Engineer: The target is the EthD family reductase from Paenibacillus zeisoli, with this sequence: MNVKESGVMIVLSFAYPYGDTLDPEYYMTQHIPKVKAVLASFEGSRAELRKDITPGEGPFQLTISFYFRSAEVMEQFLADPRIPDLQQDIANFYGGAPRVFTEEQVEV

The starting minibinder is: NEDLKGALFFKALAVLFREIRRDKERSGSKARRYELFLLEANDDYFIFLVIDDLGNEKEYRIEQ

This is the structural model for those sequences.
């Protein structure tokens, strides 16, 4: 089992709790295209969107996870000059603040 | 402005994660998940609370 930097993905997640309204049309049609445009500059990186289908069972209505080949790539993504626009755009679709966490992806 | 204050919050996350990784390497920590919470933000710095999946907590001061 390989968990070294070159063989493991670093995961950065933004999870949106219940309790605040999330605008799914804006998210999918306005926000996500901006995310994809930035992500395109980071070869080997990807995003995964997960929507909760069991309301009331989990803490988050929506989670986006970014997968990077290394922590350095994740740090470069977060430092990209287009990121402030993505950050400010959150207020256009979500009434609160997402929870933020990072993880190592482990192969099984 | 809350946990995502201004244009500098995500830049501060980059620095924060670099510091967390350095501490993990120095300590030999086996933690595989870190969640962060913004405790304080002003023009000069951020204070983050970071909790790992082993139950350890640490505050990080990130200068702007």
């Amino acid at each position: 089992m390989n968990v070294k930097e070159s063989g493991v993905m670093i995961v950065l997640s933004f999870a949106y709790p219940y309790g605040d309204t999330l605008d799914p049309e804006y998210y999918m049609t306005q926000h996500i295209p901006k995310v994809k445009a930035v992500l395109a500059s980071f070869e080997g990186s990807r995003a995964e969107l997960r929507k909760d289908i069991t309301p009331g069972e989990g803490p988050f209505q929506l989670t986006i996870s970014f997968y990077f080949r290394s922590a350095e790539v994740m740090e470069q993504f977060l430092a990209d000059p287009r990121i402030p626009d993505l950050q400010q755009d959150i207020a256009n679709f979500y009434g609160g603040a997402p929870r933020v966490f990072t993880e190592e992806q482990v192969e099984v | 402005n809350e946990d995502l204050k201004g244009a500098l919050f995500f830049k501060a996350l980059a620095v924060l994660f670099r510091e967390i990784r350095r501490d993990k390497e120095r300590s030999g920590s086996k933690a595989r998940r870190y969640e962060l919470f913004l405790l304080e933000a002003n023009d000069d710095y951020f204070i983050f609370l970071v909790i790992d999946d082993l139950g350890n907590e640490k505050e990080y001061r990130i200068e702007q």

Analyst: Every structure and binding effect here, however plausible, is computed rather than measured.

Engineer: What does G6D/F9M do, in the binder's first helix and the following loop?

Analyst: Predicted affinity rises, so this becomes the parent sequence. G6 had no lasting contact, whereas D6 makes a backbone hydrogen bond to the target's Q87. M9 replaces the ring's packing against Q87 with another such bond, and binder A7 settles against target Q88. Either edit could be responsible.

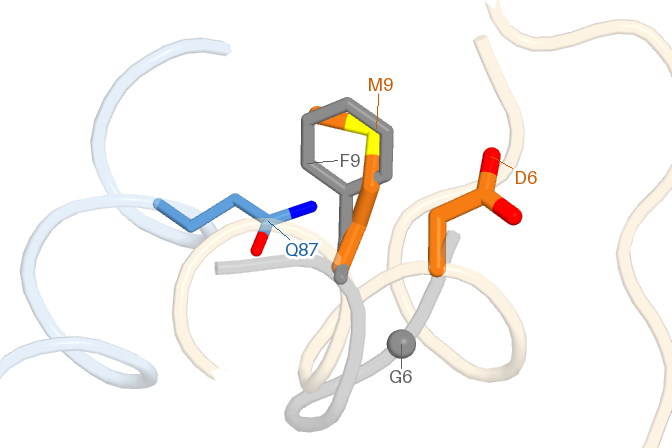
G6D/F9M beside target Q87, with old side chains in gray, new ones in orange and target residues in blue. Only one of the repeated predictions is pictured each time, with dashes for its possible hydrogen bonds; the description keeps to bonds found in a majority of the models.

Engineer: What about N1L/Y34M, at the binder's N-terminus and in its first strand?

Analyst: That is predicted to destabilize the complex severely, and the parent stays. Position 1 is away from the target with either residue, and M34 keeps the tyrosine's backbone pairing with target T102. The contacts don't explain the drop.

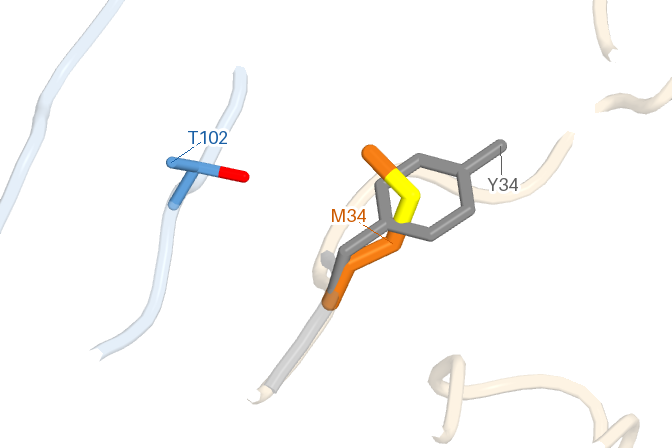
Y34M next to target T102.

Engineer: And reverting one position with D6G?

Analyst: It comes out behind in the prediction. Glycine only grazes the target's Q87, the backbone bonds from binder positions 6 and 9 disappear, and binder F10 leaves target I90. Glycine's flexibility may loosen this stretch, and we keep D6.

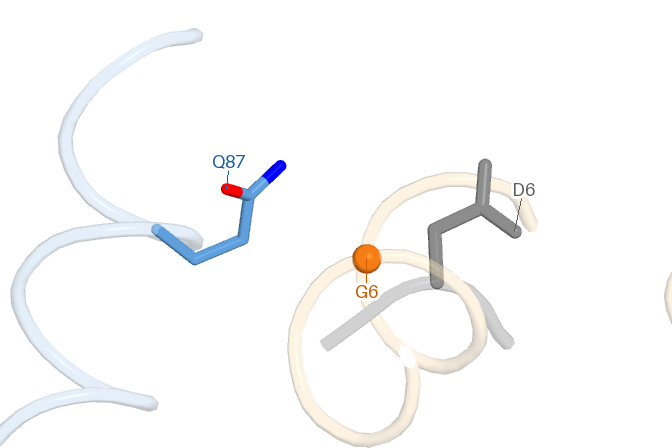
D6G near target Q87.

Engineer: How does D3K/F37Y fare, in the first helix and first strand?

Analyst: The predicted effect is negative, so neither is kept. K3 brushes the target's Q88 and A91, where aspartate made no regular contact, and Y37 rests on target R99, which phenylalanine only skimmed. The added contact leaves the loss unexplained.

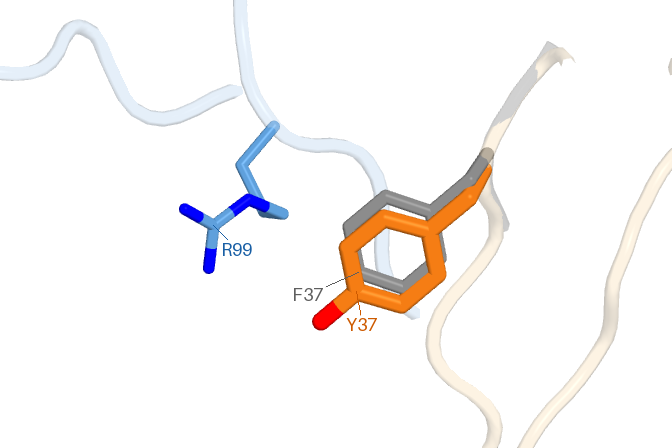
F37Y alongside target R99.

Engineer: What happens with A7G/R33E, in the loop and first strand?

Analyst: Predicted affinity falls steeply, and both are dropped. R33 lay against the target's F101 and formed a salt bridge with its E103; glutamate instead puts like charges together. G7 also gives up alanine's packing against target Q88. Repulsion is a likely cause, though the edits aren't separated.

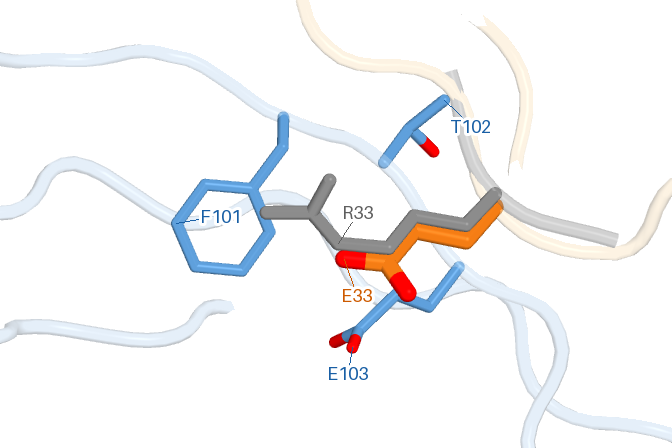
R33E with target F101, T102 and E103.

Engineer: And D6L/F17D, one edit in each helix?

Analyst: The pair is computed to be unfavorable and is set aside. L6 retains the backbone bond to target Q87, though binder M9 and F10 lose theirs. F17 sat among the target's L12, M74, L78 and T102; aspartate reaches only M74 and hydrogen-bonds to T102. A small charged group probably suits this greasy pocket poorly.

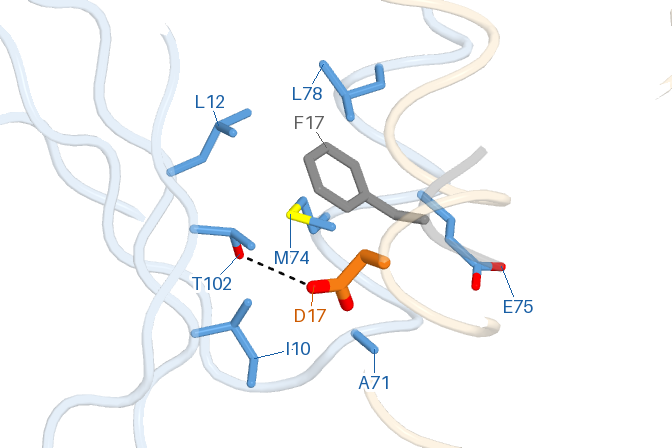
F17D among target residues including L12, M74, L78 and T102.

Engineer: What of L13F/L36V, in the second helix and first strand?

Analyst: This comes out ahead in the prediction and becomes the parent sequence. L13 touched the target's L78, and the larger F13 spans both L78 and V100. V36 keeps the backbone pairing with V100 but loses leucine's side-chain contact there. Valine generally favors strands, so either better filling or a steadier strand could be at work.

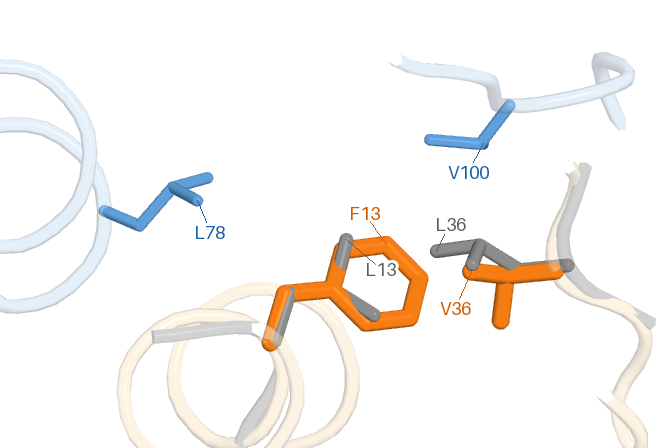
L13F/L36V against target L78 and V100.

Engineer: How about F13L/F17L, both in the second helix?

Analyst: The predicted effect is strongly negative, so both rings stay. L13 no longer reaches the target's V100, and L17 holds M74 and T102 but lets go of L12 and L78. Together, the smaller side chains seem to underfill the hydrophobic surface.

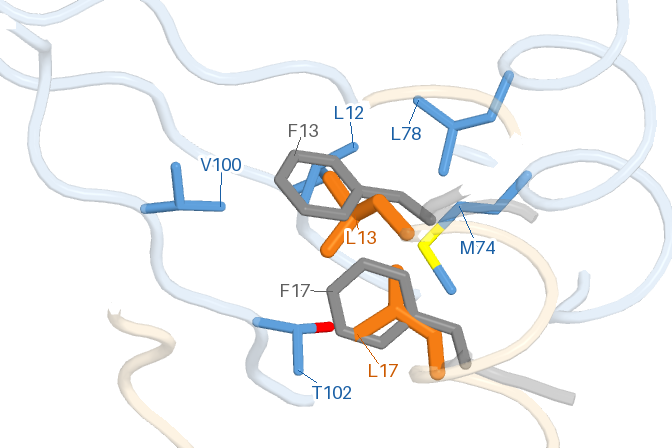
F13L/F17L facing target L12, M74, L78, V100 and T102.

Engineer: And F10L alone, earlier in that helix?

Analyst: Predicted affinity falls sharply, and F10 is retained. Leucine still meets the target's F14 and Q87 and picks up I83, but misses I90. The backbone bonds to Q87 from binder positions 6, 9 and 10 vanish too. The ring may seat the whole neighboring segment.

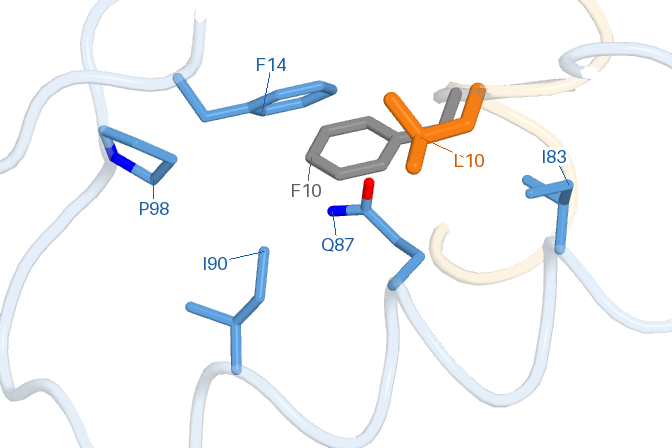
F10L amid target F14, I83, Q87, I90 and P98.

Engineer: What does adding a hydroxyl with F17Y do?

Analyst: It is computed to be highly unfavorable, so the parent stands. Tyrosine keeps the target's M74 and T102, but trades L12 and L78 for A71, while binder D6 and M9 lose their bonds to target Q87. The pocket apparently accommodates the extra polar group badly.

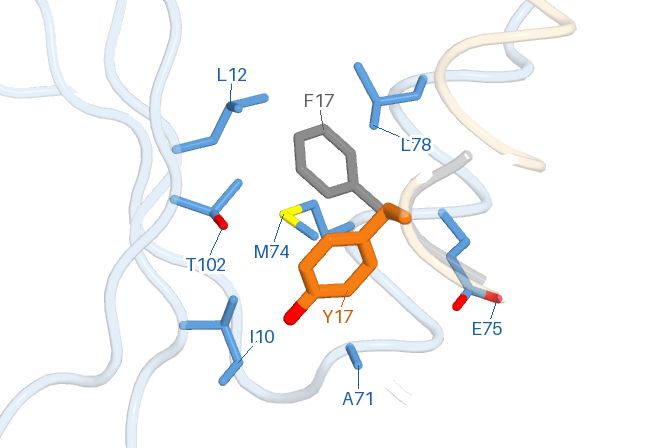
F17Y with target residues including L12, A71, M74, L78 and T102.

Engineer: And L8D/F17I, in the loop and second helix?

Analyst: The pair lands far behind in the prediction and is discarded. D8 loses leucine's faint contact with the target's P84 and Q87, and I17 keeps only M74 from the ring's pocket. The binder repositions, with its D3 and D6 now hydrogen-bonding to target Q88. Poor pocket filling is plausible, though L8D may contribute.

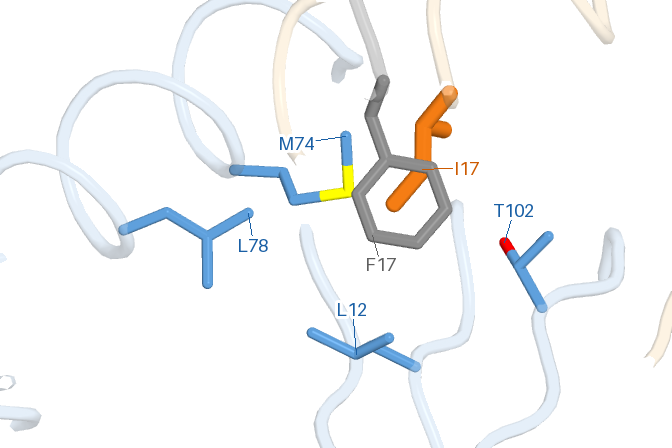
F17I beside target L12, M74, L78 and T102.

Engineer: What comes of M9W in the loop?

Analyst: It is predicted to stabilize the complex, giving a new parent sequence. Tryptophan preserves methionine's backbone bond to the target's Q87 and also reaches V100, probably covering more nonpolar surface. Around it, binder A7 takes over D6's bond to Q87, L8 meets target Q88, and F13 gains target F14.

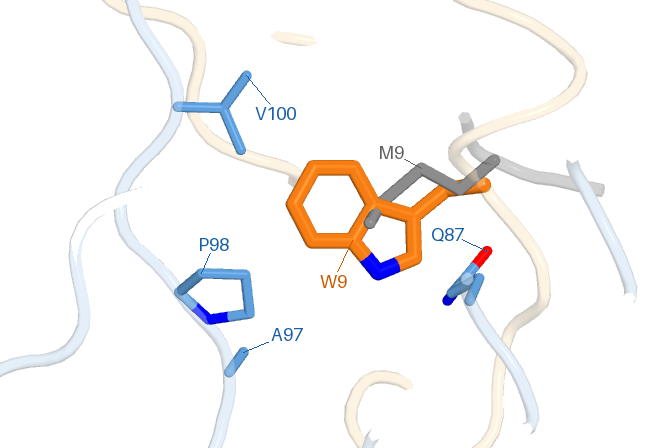
M9W near target Q87, A97, P98 and V100.

Engineer: How does F17R/R21K do, along the second helix?

Analyst: Predicted affinity falls a long way, and neither carries forward. R17 abandons the target's L78 and T102, lying against I10 and M74 and pairing with E104. K21 also turns to E104, giving up arginine's salt bridges with E72 and E75. The binder sits differently, and the new charge pairs seem a poor exchange.

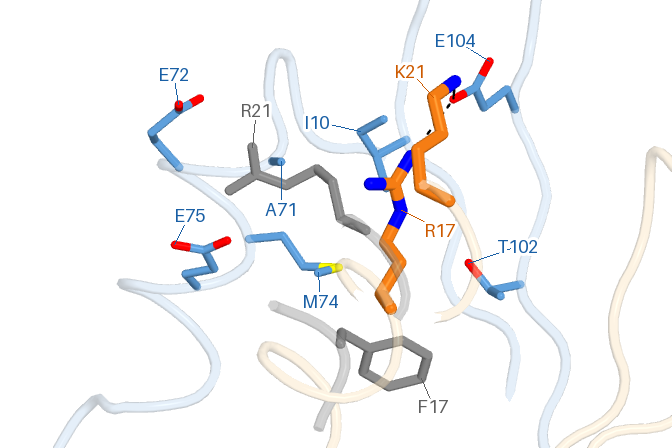
F17R/R21K among target residues including M74, E72, E75 and E104.

Engineer: And R21K/E35V, which also involves the first strand?

Analyst: The predicted effect is negative, leaving the parent unchanged. K21 still touches the target's A71 but bridges to neither E72 nor E75. V35 lies against target R99 and F101, without glutamate's salt bridge to R99. Either loss of charge pairing could account for it.

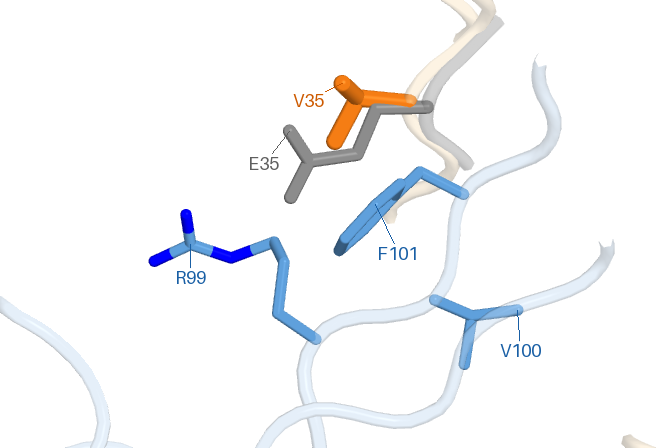
E35V by target R99, V100 and F101.

Engineer: What about A7R/E35K, in the loop and first strand?

Analyst: That is predicted to destabilize the complex greatly, and it goes no further. R7 makes the same backbone bond to target Q87 as alanine. K35 loses the bridge to target R99 and scarcely reaches F101, which makes the charge reversal the likelier culprit.

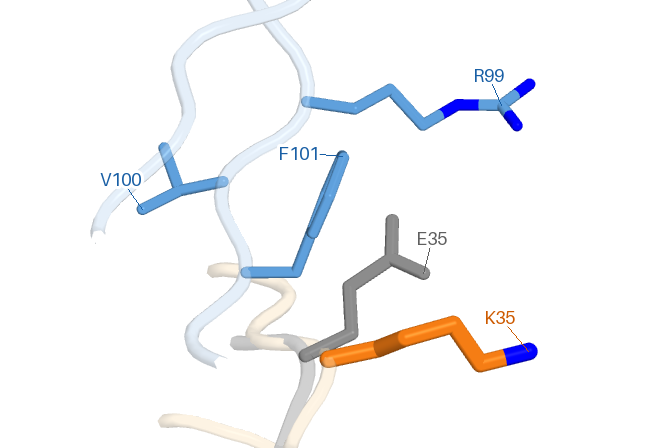
E35K opposite target R99, V100 and F101.

Engineer: And F10I/Q64R, in the second helix and at the C-terminus?

Analyst: It comes out behind the parent in the prediction and isn't adopted. Position 64 stays clear of the target either way. Isoleucine keeps the target's F14, I83 and Q87, including the backbone bond, but falls short of I90. As with leucine, reduced reach may be the cost.

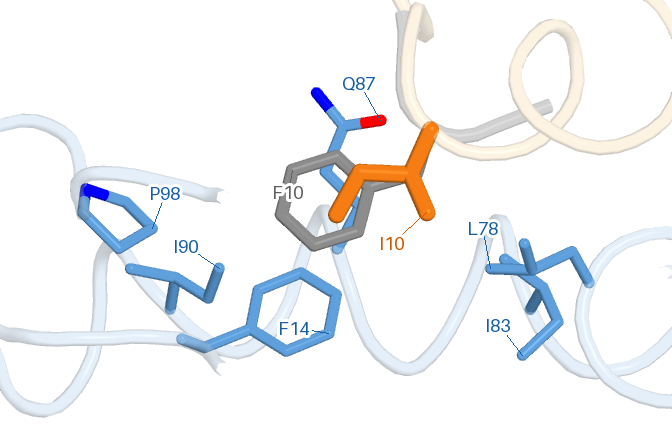
F10I with target residues including F14, I83, Q87 and I90.

Engineer: What does R21Q/E35D do?

Analyst: It is computed to be very unfavorable, so R21 and E35 remain. Neutral Q21 loses the salt bridges to the target's E72 and E75. D35 keeps its charge and touches target F101, yet no longer pairs with R99, presumably being too short. Their shares of the loss are unknown.

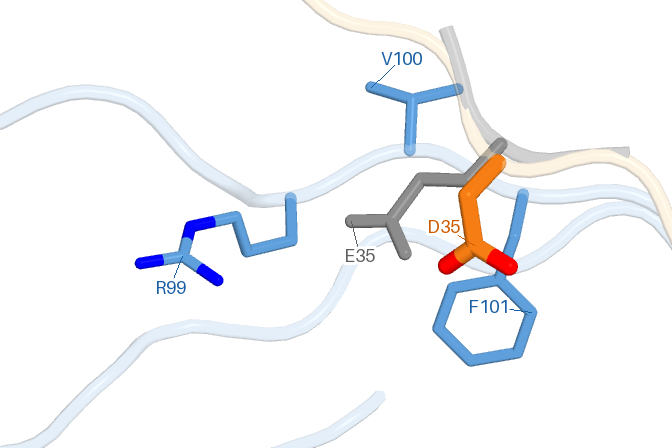
E35D next to target R99, V100 and F101.

Engineer: And F13L on its own?

Analyst: Predicted affinity is essentially unchanged, and the parent keeps F13. Leucine holds the target's L78 while losing F14 and V100, so those contacts look dispensable here. That points to F17L as the main problem in the F13L/F17L round, although that parent lacked W9.

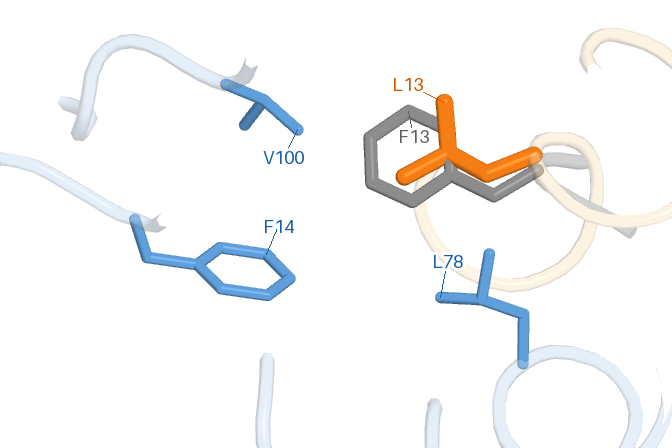
F13L near target F14, L78 and V100.

Engineer: How about W9T/F10M, where the loop joins the second helix?

Analyst: The predicted effect is heavily negative, and both are rejected. T9 loses the target's V100 and only grazes Q87. M10 keeps target F14, I83 and Q87 but misses I90, and neither position retains its backbone bond to Q87. Removing both rings probably leaves this end poorly anchored.

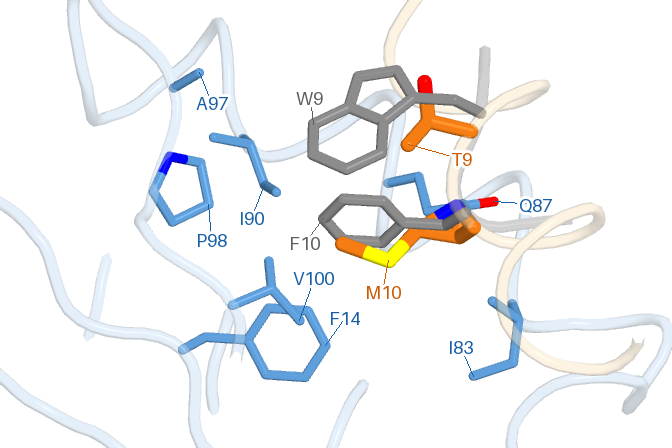
W9T/F10M with target residues including F14, I83, Q87, I90 and V100.

Engineer: Which design is best overall?

Analyst: The parent from the M9W round, which carries G6D/F9W/L13F/L36V relative to the start. It comes out far ahead of the start in the prediction, with a confidently modelled interface: NEDLKDALWFKAFAVLFREIRRDKERSGSKARRYEVFLLEANDDYFIFLVIDDLGNEKEYRIEQ

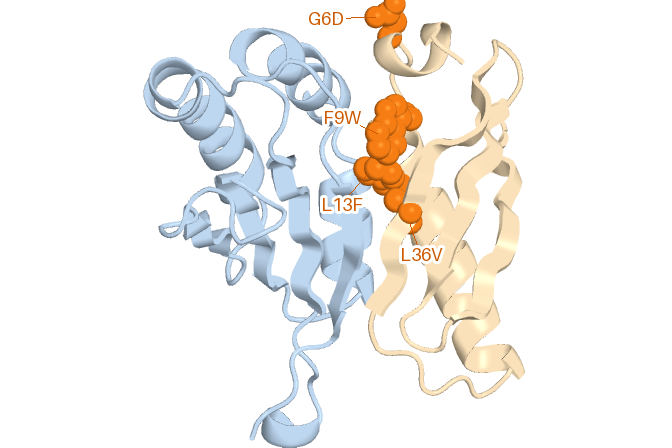
The final complex, with the target in pale blue, the binder in pale orange and side chains that differ from the start as orange spheres.

Engineer: So what does this target want from a binder?

Analyst: The predictions favor a helix with phenylalanine at binder positions 10 and 17. F10 fits among the target's F14, I83, Q87 and I90, and F17 against M74, L78 and T102. Every design replacing either loses predicted affinity, even with leucine at 10 or tyrosine at 17. Position 13 accepts leucine or phenylalanine. Just before the helix, the models favor tryptophan at 9, reaching target V100, aspartate over glycine at 6, and backbone bonds to target Q87.

Alongside, binder R32, Y34 and V36 pair through their backbones with the target's E104, T102 and V100. Matching charges surround this core: binder R18 and R21 meet target E75, R21 also meets E72, K24 meets E104, R33 meets E103, and E35 meets R99. Most of these edits come in pairs, so individual contributions are uncertain, but the predictions favor keeping arginine at 21 and 33 and glutamate at 35, and avoiding reversed charges, shortened charged side chains and polar groups in the phenylalanine pockets.